Q: The target is a nitrilase/cyanide hydratase and apolipoprotein N-acyltransferase from Veillonellaceae.

Target sequence: MHGFSPAKEDQYFASGTHTTHFELDGIPCSTVICYDIRFPELVRMAALSNTELLFVPAQWPTMRLRHWQVLNEVRAIENQLFLCAVNGCGAVGRVQSTGHSAVYDPWGTNLLEMDTREGISSVDIDLTVVEDIRNKINIFRDRKPELYKL

Starting minibinder: DRRVRLYLFQTAGDLVNVMAERNGRLRPAAALVRSGAPVEFDIRRLRLDADGSEYRIEATFRDERGRVRRRRFDFSFDLRTRHTDGTIRRLN

The two are predicted to dock like this:
Amino acid sequence: MHGFSPAKEDQYFASGTHTTHFELDGIPCSTVICYDIRFPELVRMAALSNTELLFVPAQWPTMRLRHWQVLNEVRAIENQLFLCAVNGCGAVGRVQSTGHSAVYDPWGTNLLEMDTREGISSVDIDLTVVEDIRNKINIFRDRKPELYKL
Amino acid sequence: DRRVRLYLFQTAGDLVNVMAERNGRLRPAAALVRSGAPVEFDIRRLRLDADGSEYRIEATFRDERGRVRRRRFDFSFDLRTRHTDGTIRRLN
């Protein structure tokens, strides 16, 4: 869908293969890939399909680190879901991936932040809080899509 | 009851991935191969020893020409520290 971008990102992705939906033993999950995080519409579509845990695997460049962090955090906040963003930390030619893999909860709390080095990190999450958070600020009930003509 | 443990593999290599542990089972949850395709997982072997475990992930994906490709990735990490940061060691 959004596999096309300025020349760099097209080298790493096939169009039409970026979003999946699946379950982890009853936990509704989705995956969007790298550049897709720039499109709030894609992540909102996942949330409207009952996604509670979103995965964002990527090869995101160091020069765009602030976008990586801000976009992943805001997608978790605005869709009230857990977001698990995993990035590479190696180089392809002259383009360096930035690392900074992270996990955010539905309030945007950073539960896990990695640095730029190769490594493994883990975190425990409890998805029972998704319903609680959505009930406290029920954005899905309060949406007015009839007004969002694009 | 709705708990998941996530393991984020931040790699310098071709594969980044997340493993998820839920209800006593460890499974691949998400991945990206540098060639741009998401992957389907087939964990063939899990070996646990005092200093680590071995994971073999066979990635199946379609390349930009629509052809099915298979690649194999082997990982090791120290299970004694699985609740904290660890070092990725590739076995191949």
């Amino acid at each position: 869908m959004h596999g096309f971008s300025p020349a760099k990102e097209d080298q790493y992705f096939a169009s039409g293969t970026h979003t999946t939906h699946f379950e982890l033993d009853g936990i509704p999950c989705s995956t969007v890939i790298c550049y897709d995080i720039r499109f709030p519409e894609l992540v909102r579509m996942a949330a409207l399909s009952n996604t509670e845990l979103l995965f964002v695997p990527a090869q995101w460049p160091t020069m765009r680190l602030r976008h990586w962090q801000v976009l992943n955090e805001v997608r978790a906040i605005e869709n009230q879901l857990f977001l698990c963003a995993v990035n590479g930390c190696g180089a392809v030619g002259r383009v360096q991936s930035t690392g900074h893999s992270a996990v955010y909860d539905p309030w945007g709390t950073n539960l896990l932040e990695m640095d730029t080095r190769e490594g493994i990190s883990s975190v425990d999450i409890d998805l029972t809080v998704v319903e609680d958070i959505r009930n406290k600020i029920n954005i899905f009930r309060d949406r007015k899509p009839e007004l969002y003509k694009l | 009851d709705r708990r998941v443990r996530l393991y984020l593999f931040q790699t310098a290599g071709d594969l980044v991935n997340v493993m998820a542990e839920r209800n006593g089972r460890l499974r691949p949850a998400a991945a990206l191969v540098r060639s741009g395709a998401p992957v389907e997982f087939d964990i063939r072997r899990l070996r646990l020893d005092a200093d680590g475990s071995e994971y073999r992930i066979e990635a199946t994906f379609r390349d930009e020409r629509g052809r099915v490709r298979r690649r194999r990735f082997d990982f090791s990490f120290d299970l004694r520290t699985r609740h904290t940061d660890g070092t990725i060691r590739r076995l191949n």

A: Every structure and outcome here is a computed prediction, not a laboratory measurement.

Q: Is binding preserved when the binder carries p.Leu8Met, p.Arg25Lys and p.Arg27Ala?

A: Yes, predicted binding is essentially preserved, so the starting binder remains the working design. Binder Met8 keeps its backbone hydrogen bond to target Ser121 and still rests against target Cys84 and Val103, suggesting that one hydrophobic side chain can stand in for another. Binder positions 25 and 27 lose their salt bridges to target Asp25 at no apparent net cost.

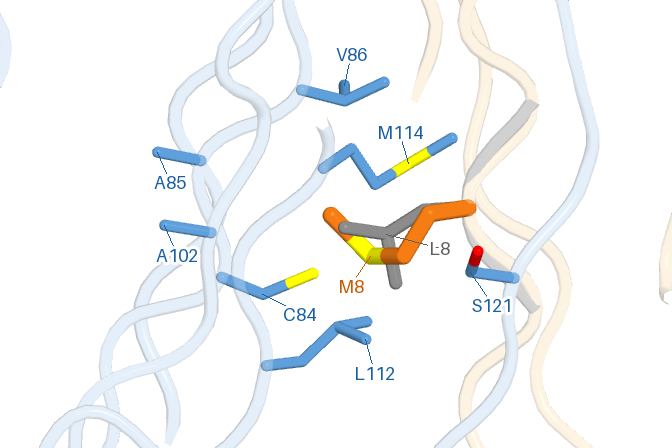
The p.Leu8Met site, with the old side chain gray, the new one orange, and target residues including Cys84, Val86 and Ser121 blue. Throughout, dashed lines are the polar contacts of just the one model drawn; the discussion ignores those that don't recur across predictions.

Q: Any binding benefit from p.Leu32Arg, p.His83Asp and p.Ile88Phe?

A: No predicted benefit and no harm, so the working design stands. Binder Arg32 retains leucine's contacts with target Pro57 and Ala58, perhaps through its aliphatic stem, but leaves target Ile33. Binder Phe88 stays against target Ile120, and position 83 has no lasting contact either way.

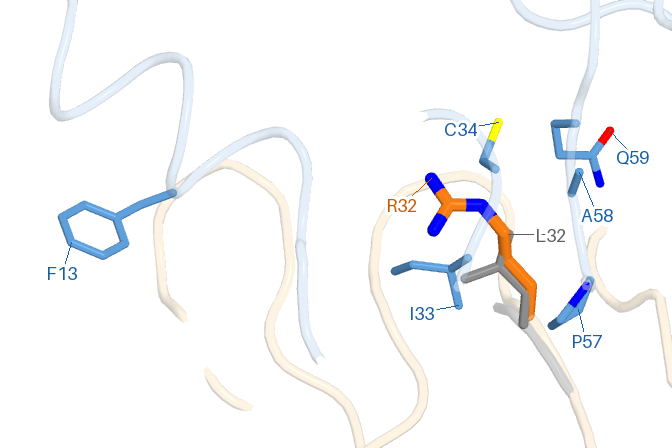
The p.Leu32Arg site with target Ile33, Pro57 and Ala58.

Q: Is the design with p.Gln10Glu, p.Arg82Ile and p.Ile88Arg a gain or a loss?

A: A large predicted gain, and it becomes the working design. Binder Glu10 keeps hydrogen bonds to target His100 and Ser101, loses those to the backbone of target Asp115 and Arg117, and sits near that aspartate's like charge. Binder Arg88 gives up isoleucine's packing, and Ile82 has no stable partner. The binder shifts, bringing its Gly13 to target Gln59, its Ala12 against target Glu118 and its Phe73 onto target Ile120. That repositioning may help, since the replaced residues' own contacts don't explain the gain.

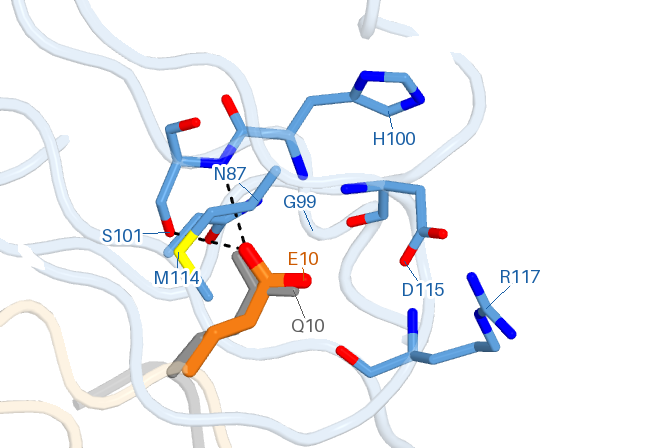
The p.Gln10Glu site with target His100, Ser101 and Asp115.

Q: With p.Glu10Gln, p.Leu32Ala and p.Leu79Pro, does it bind more tightly than the working design?

A: No, modelled binding is essentially unchanged, and nothing carries forward. Binder Gln10 recovers its bonds to target Asp115 and Arg117, the shorter Ala32 reaches only target Pro57, and binder Pro79 stays off the interface. The charge at position 10 thus seems insufficient to explain the earlier gain.

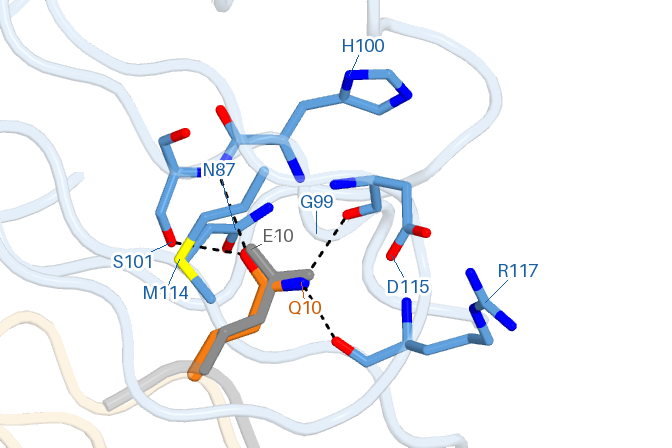
The p.Glu10Gln site with target Ser101, Asp115 and Arg117.

Q: How would p.Arg5Glu, p.Phe9Ala and p.Ala30Thr change the interaction?

A: They are predicted to weaken it and are dropped. In the binder's first strand, Glu5 trades a salt bridge with target Asp124 for a hydrogen bond to target Ser122, while Ala9 only grazes target Ile120, where the ring used to rest. Either loss could matter. Binder Thr30 keeps alanine's contacts with target Phe55 and Pro57.

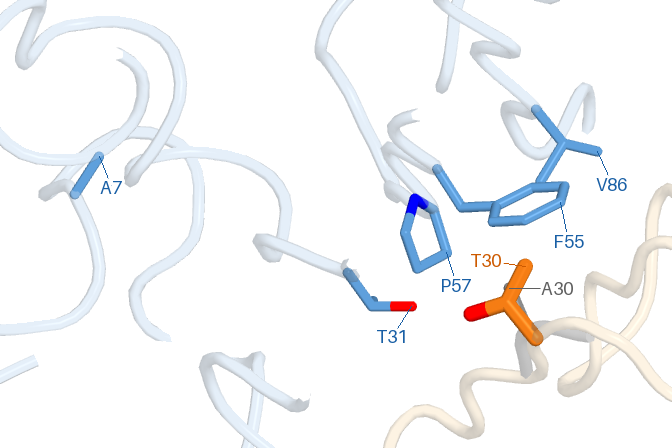
The p.Ala30Thr site with target Phe55 and Pro57.

Q: With p.Arg2Gln, p.Leu6Met and p.Val39His, is binding tightened or loosened?

A: Greatly loosened in the prediction, so the working design stays. Binder Gln2 loses arginine's salt bridge to target Glu52 and its contact with target Ile27. Binder Met6 occupies leucine's hydrophobic patch around target Leu53, Phe55 and Ile125, while binder position 39 remains out of contact. The binder moves, and no single replacement can be blamed.

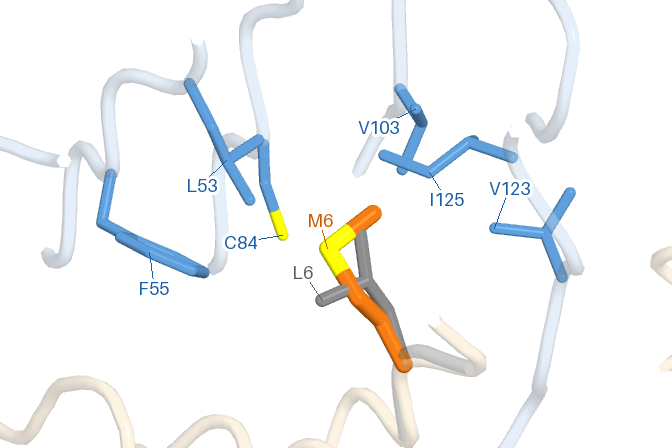
The p.Leu6Met site with target Leu53, Phe55 and Ile125.

Q: Is binding preserved with p.Asp14Glu, p.Ala29Met and p.Ala37Glu?

A: No, computed binding is sharply reduced, and these are discarded. In the binder's third strand, Ala29 lies against target Phe55. Methionine also reaches target Phe22 and Leu24, but the binder shifts and its Arg3 loses a salt bridge to target Asp126, so the bulk may be disrupting a close fit. Binder Glu14 keeps its backbone bond to target Gln59, and position 37 has no partner.

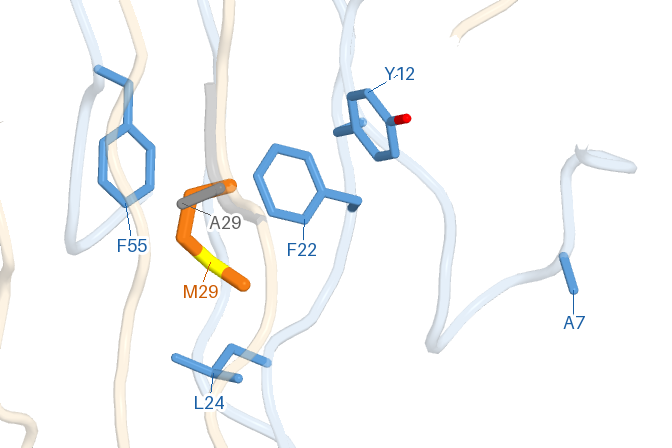
The p.Ala29Met site with target Phe22, Leu24 and Phe55.

Q: Any benefit from p.Ala12Ser, p.Ala37Lys and p.Glu64Gly?

A: None. They are a large predicted liability and aren't kept. Binder Ser12 exchanges packing against target Glu118 for a hydrogen bond. The binder moves, and its Phe73 and Phe77 lose their packing along the target strand from Ile120 to Asp124. Binder loop positions 37 and 64 make no lasting contact, though indirect effects are possible.

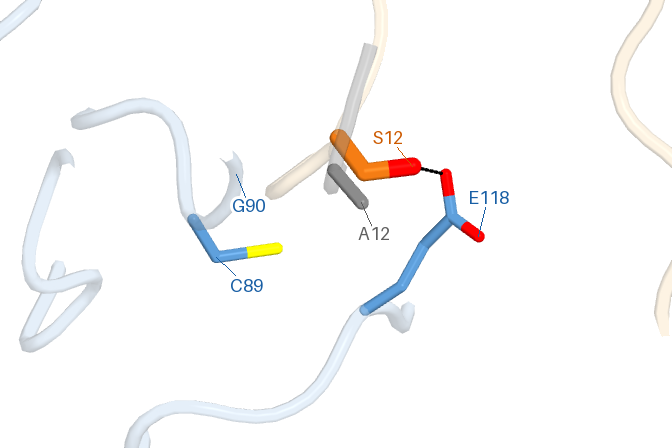
The p.Ala12Ser site with target Cys89, Gly90 and Glu118.

Q: Are p.Leu8Met, p.Leu32Lys and p.Leu91Gly a gain or a loss?

A: Seemingly neither. The prediction is a wash, leaving the working design in place. Binder Met8 loses target Leu112 and Met114 while reaching target Val86, and binder Gly91 gives up target Glu118 and Gly119. New hydrogen bonds from binder Lys32 to target Gln59, and a salt bridge from binder Arg71 to target Glu118, may compensate.

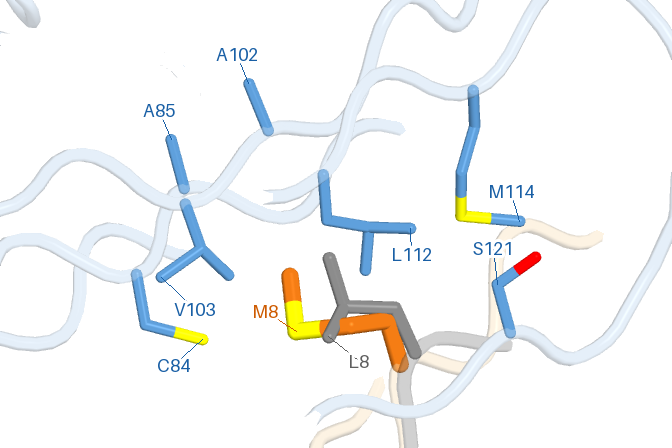
The p.Leu8Met site with target Cys84, Val103, Leu112 and Met114.

Q: Does the design with p.Ala12Trp, p.Val39Asn and p.Phe77Tyr bind more tightly?

A: No, predicted binding is far weaker, and it is set aside. Binder Trp12 leans on target Cys89 and Gly90 instead of Glu118, while binder Tyr77 leaves target Ser122 and Asp124 for Ile120, losing a backbone hydrogen bond. The larger side chains may force the shift in pose. Binder Asn39 has no target partner, but losing a strand-favoring valine could disturb the fold.

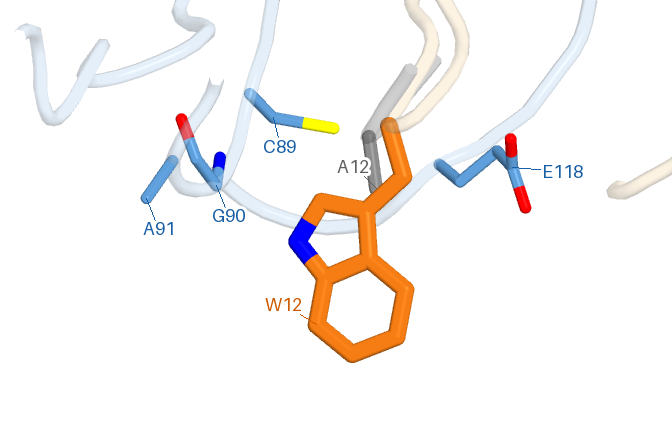
The p.Ala12Trp site with target Cys89, Gly90 and Glu118.

Q: How would p.Arg2Glu, p.Arg27His and p.Leu91Ala change the interaction?

A: They aren't expected to change it, and aren't adopted. Binder Glu2 keeps its packing despite facing the like charge of target Glu52. Binder His27 loses the bridge to target Asp25, and binder Ala91 falls out of contact. These bridges look dispensable, so losing the one at position 2 probably doesn't explain the drop in the p.Arg2Gln design.

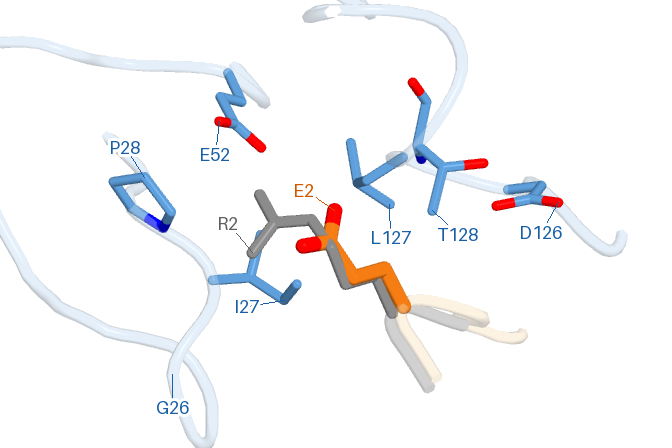
The p.Arg2Glu site with target Ile27, Glu52 and Leu127.

Q: With p.Asn17Phe, p.Ile82Arg and p.Arg88Ile, is binding tightened or loosened?

A: Tightened, by the look of the prediction, and this becomes the working design. Two starting residues return to the binder's last strand: Arg82 now forms a salt bridge with target Asp124, and Ile88 nestles against target Glu118 and Ile120, where their predecessors had no stable contacts. As the pose adjusts, binder Thr84 meets target Ile120 and Ser122. Better engagement of this strand plausibly helps. Binder Phe17, like asparagine, only brushes target Val86, though it could also contribute.

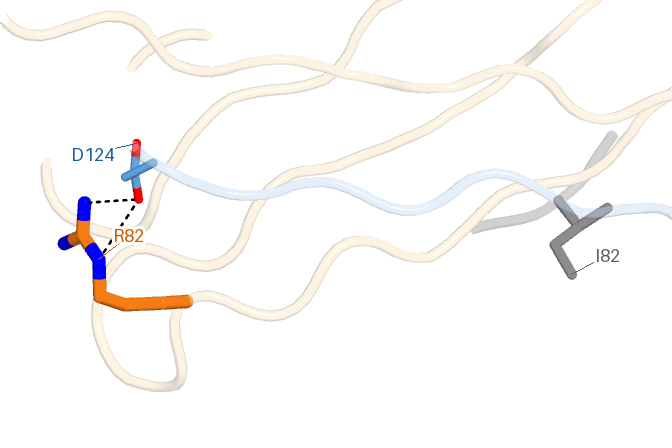
The p.Ile82Arg site with target Asp124, the old binder overlaid on the new pose.

Q: Is binding preserved with p.Gly13Ser, p.Ala29Leu and p.Arg45Val?

A: No, it is predicted to fall steeply, so the working design holds. Binder Leu29 extends beyond target Phe55 to Phe22 and Leu24, as methionine did, while binder Arg2, Leu8 and Thr11 lose some packing. Crowding is again a reasonable inference. Binder Ser13 retains the backbone bond to target Gln59, and binder Val45 just skims target Phe4.

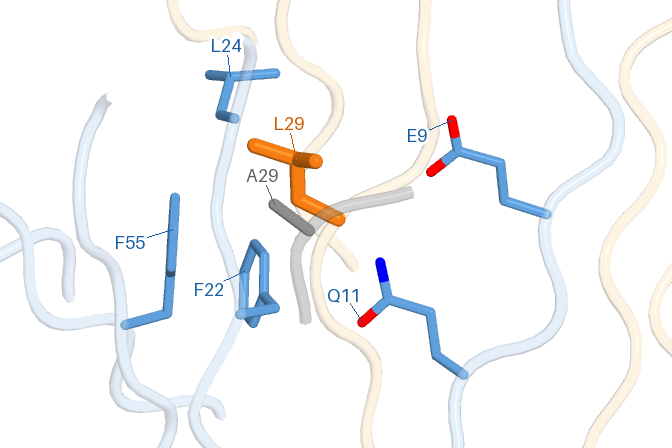
The p.Ala29Leu site with target Gln11, Phe22, Leu24 and Phe55.

Q: Any benefit from p.Arg34Ala, p.Glu40Ser and p.Phe73Val?

A: Neither benefit nor harm is predicted, and none is retained. Binder Ala34 loses a hydrogen bond and most of its contact with target Val92, binder Val73 scarcely reaches target Ile120, and position 40 stays uninvolved. The longer side chains at 34 and 73 appear nonessential.

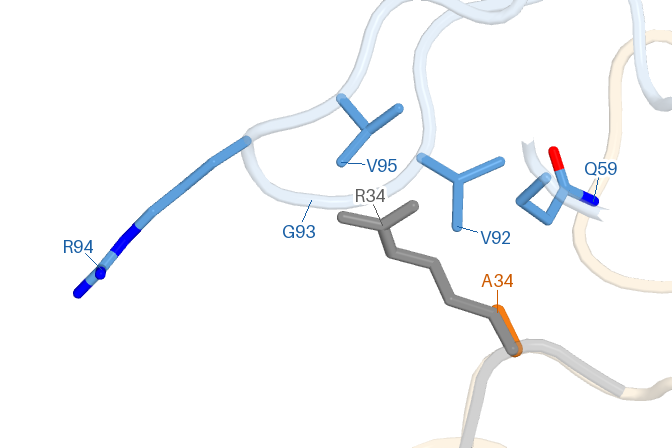
The p.Arg34Ala site with target Val92, Gly93 and Val95.

Q: Do p.Glu10Gln, p.Thr84Ile and p.Ile88Met amount to a gain or a loss?

A: Neither, as modelled, so the working design is unchanged. Binder Gln10 again adds bonds to the backbone of target Asp115 and Arg117. Binder Ile84 swaps a hydrogen bond to target Ser122 for broader packing, which may offset binder Met88 withdrawing from target Ile120.

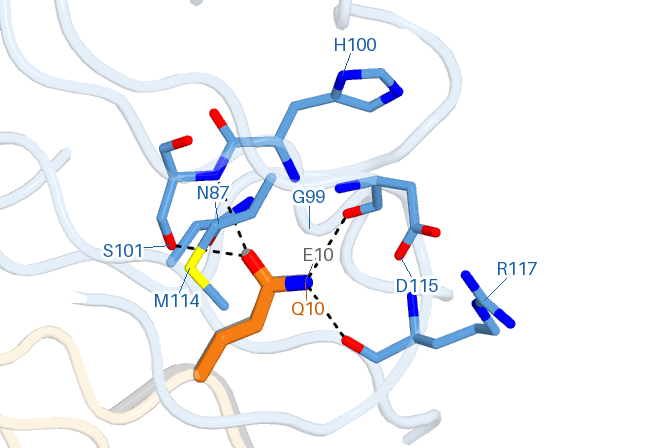
The p.Glu10Gln site with target His100, Asp115 and Arg117.

Q: Does the design with p.Ala29Phe, p.Leu32Met and p.Arg82Glu bind more tightly?

A: No, computed binding is much weaker, and it isn't kept. Binder Phe29 meets target Phe22 instead of Phe55, the pose changes, and binder Met32 loses target Ile33, Pro57 and Ala58. Binder Glu82 cannot form arginine's salt bridge with target Asp124. Bulk at position 29 and the charge reversal could both contribute.

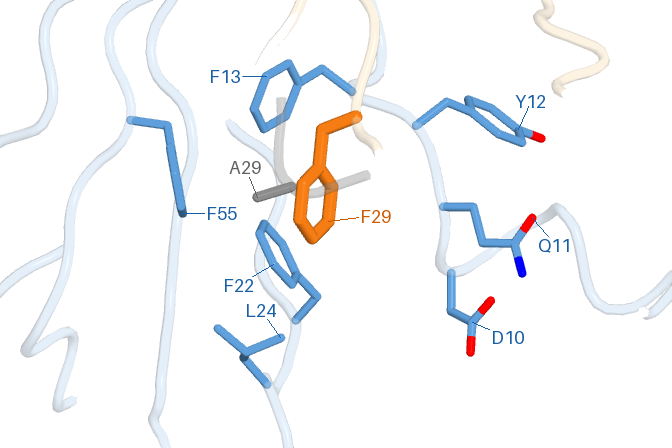
The p.Ala29Phe site with target Phe22, Leu24 and Phe55.

Q: Which design is best overall?

A: The working design, which differs from the start only by p.Gln10Glu and p.Asn17Phe. It is predicted to bind far better, with a confidently modelled interface, although those two residues' contacts don't explain why.

Its sequence: DRRVRLYLFETAGDLVFVMAERNGRLRPAAALVRSGAPVEFDIRRLRLDADGSEYRIEATFRDERGRVRRRRFDFSFDLRTRHTDGTIRRLN

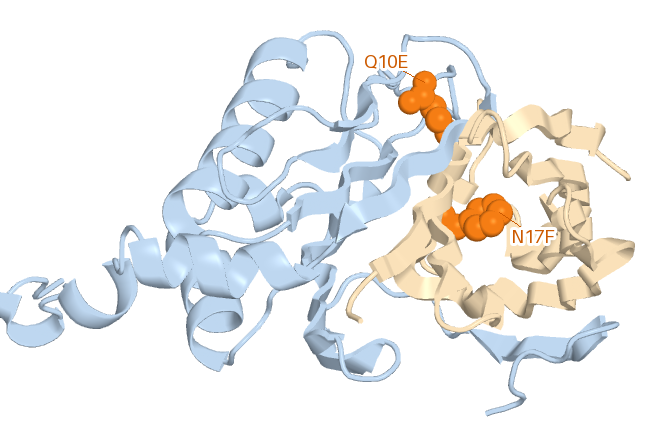
The whole final complex, with the target pale blue, the binder pale orange, and side chains that differ from the start as orange spheres.

Q: What does this target want from a binder?

A: The predictions favor a first strand whose backbone pairs with target Gly119 through Ile125. Along it, they favor hydrophobic side chains at binder positions 6 and 8, with leucine or methionine tolerated at 8, and glutamate or glutamine at 10 to bond with target His100 and Ser101. Binder Arg5 and Arg82 complement target Asp124, while binder Phe9 and Ile88 cover target Ile120. Binder position 32 and the salt bridges to target Asp25 and Glu52 look more forgiving.

They also favor a small alanine at binder position 29, against target Phe55, since every larger residue tried there accompanies a large predicted loss. Replacing binder Ala12, Ala37 or Val39 looks risky too, as does putting an acidic side chain opposite target Asp124. Because the replacements come in groups, each preference remains an inference.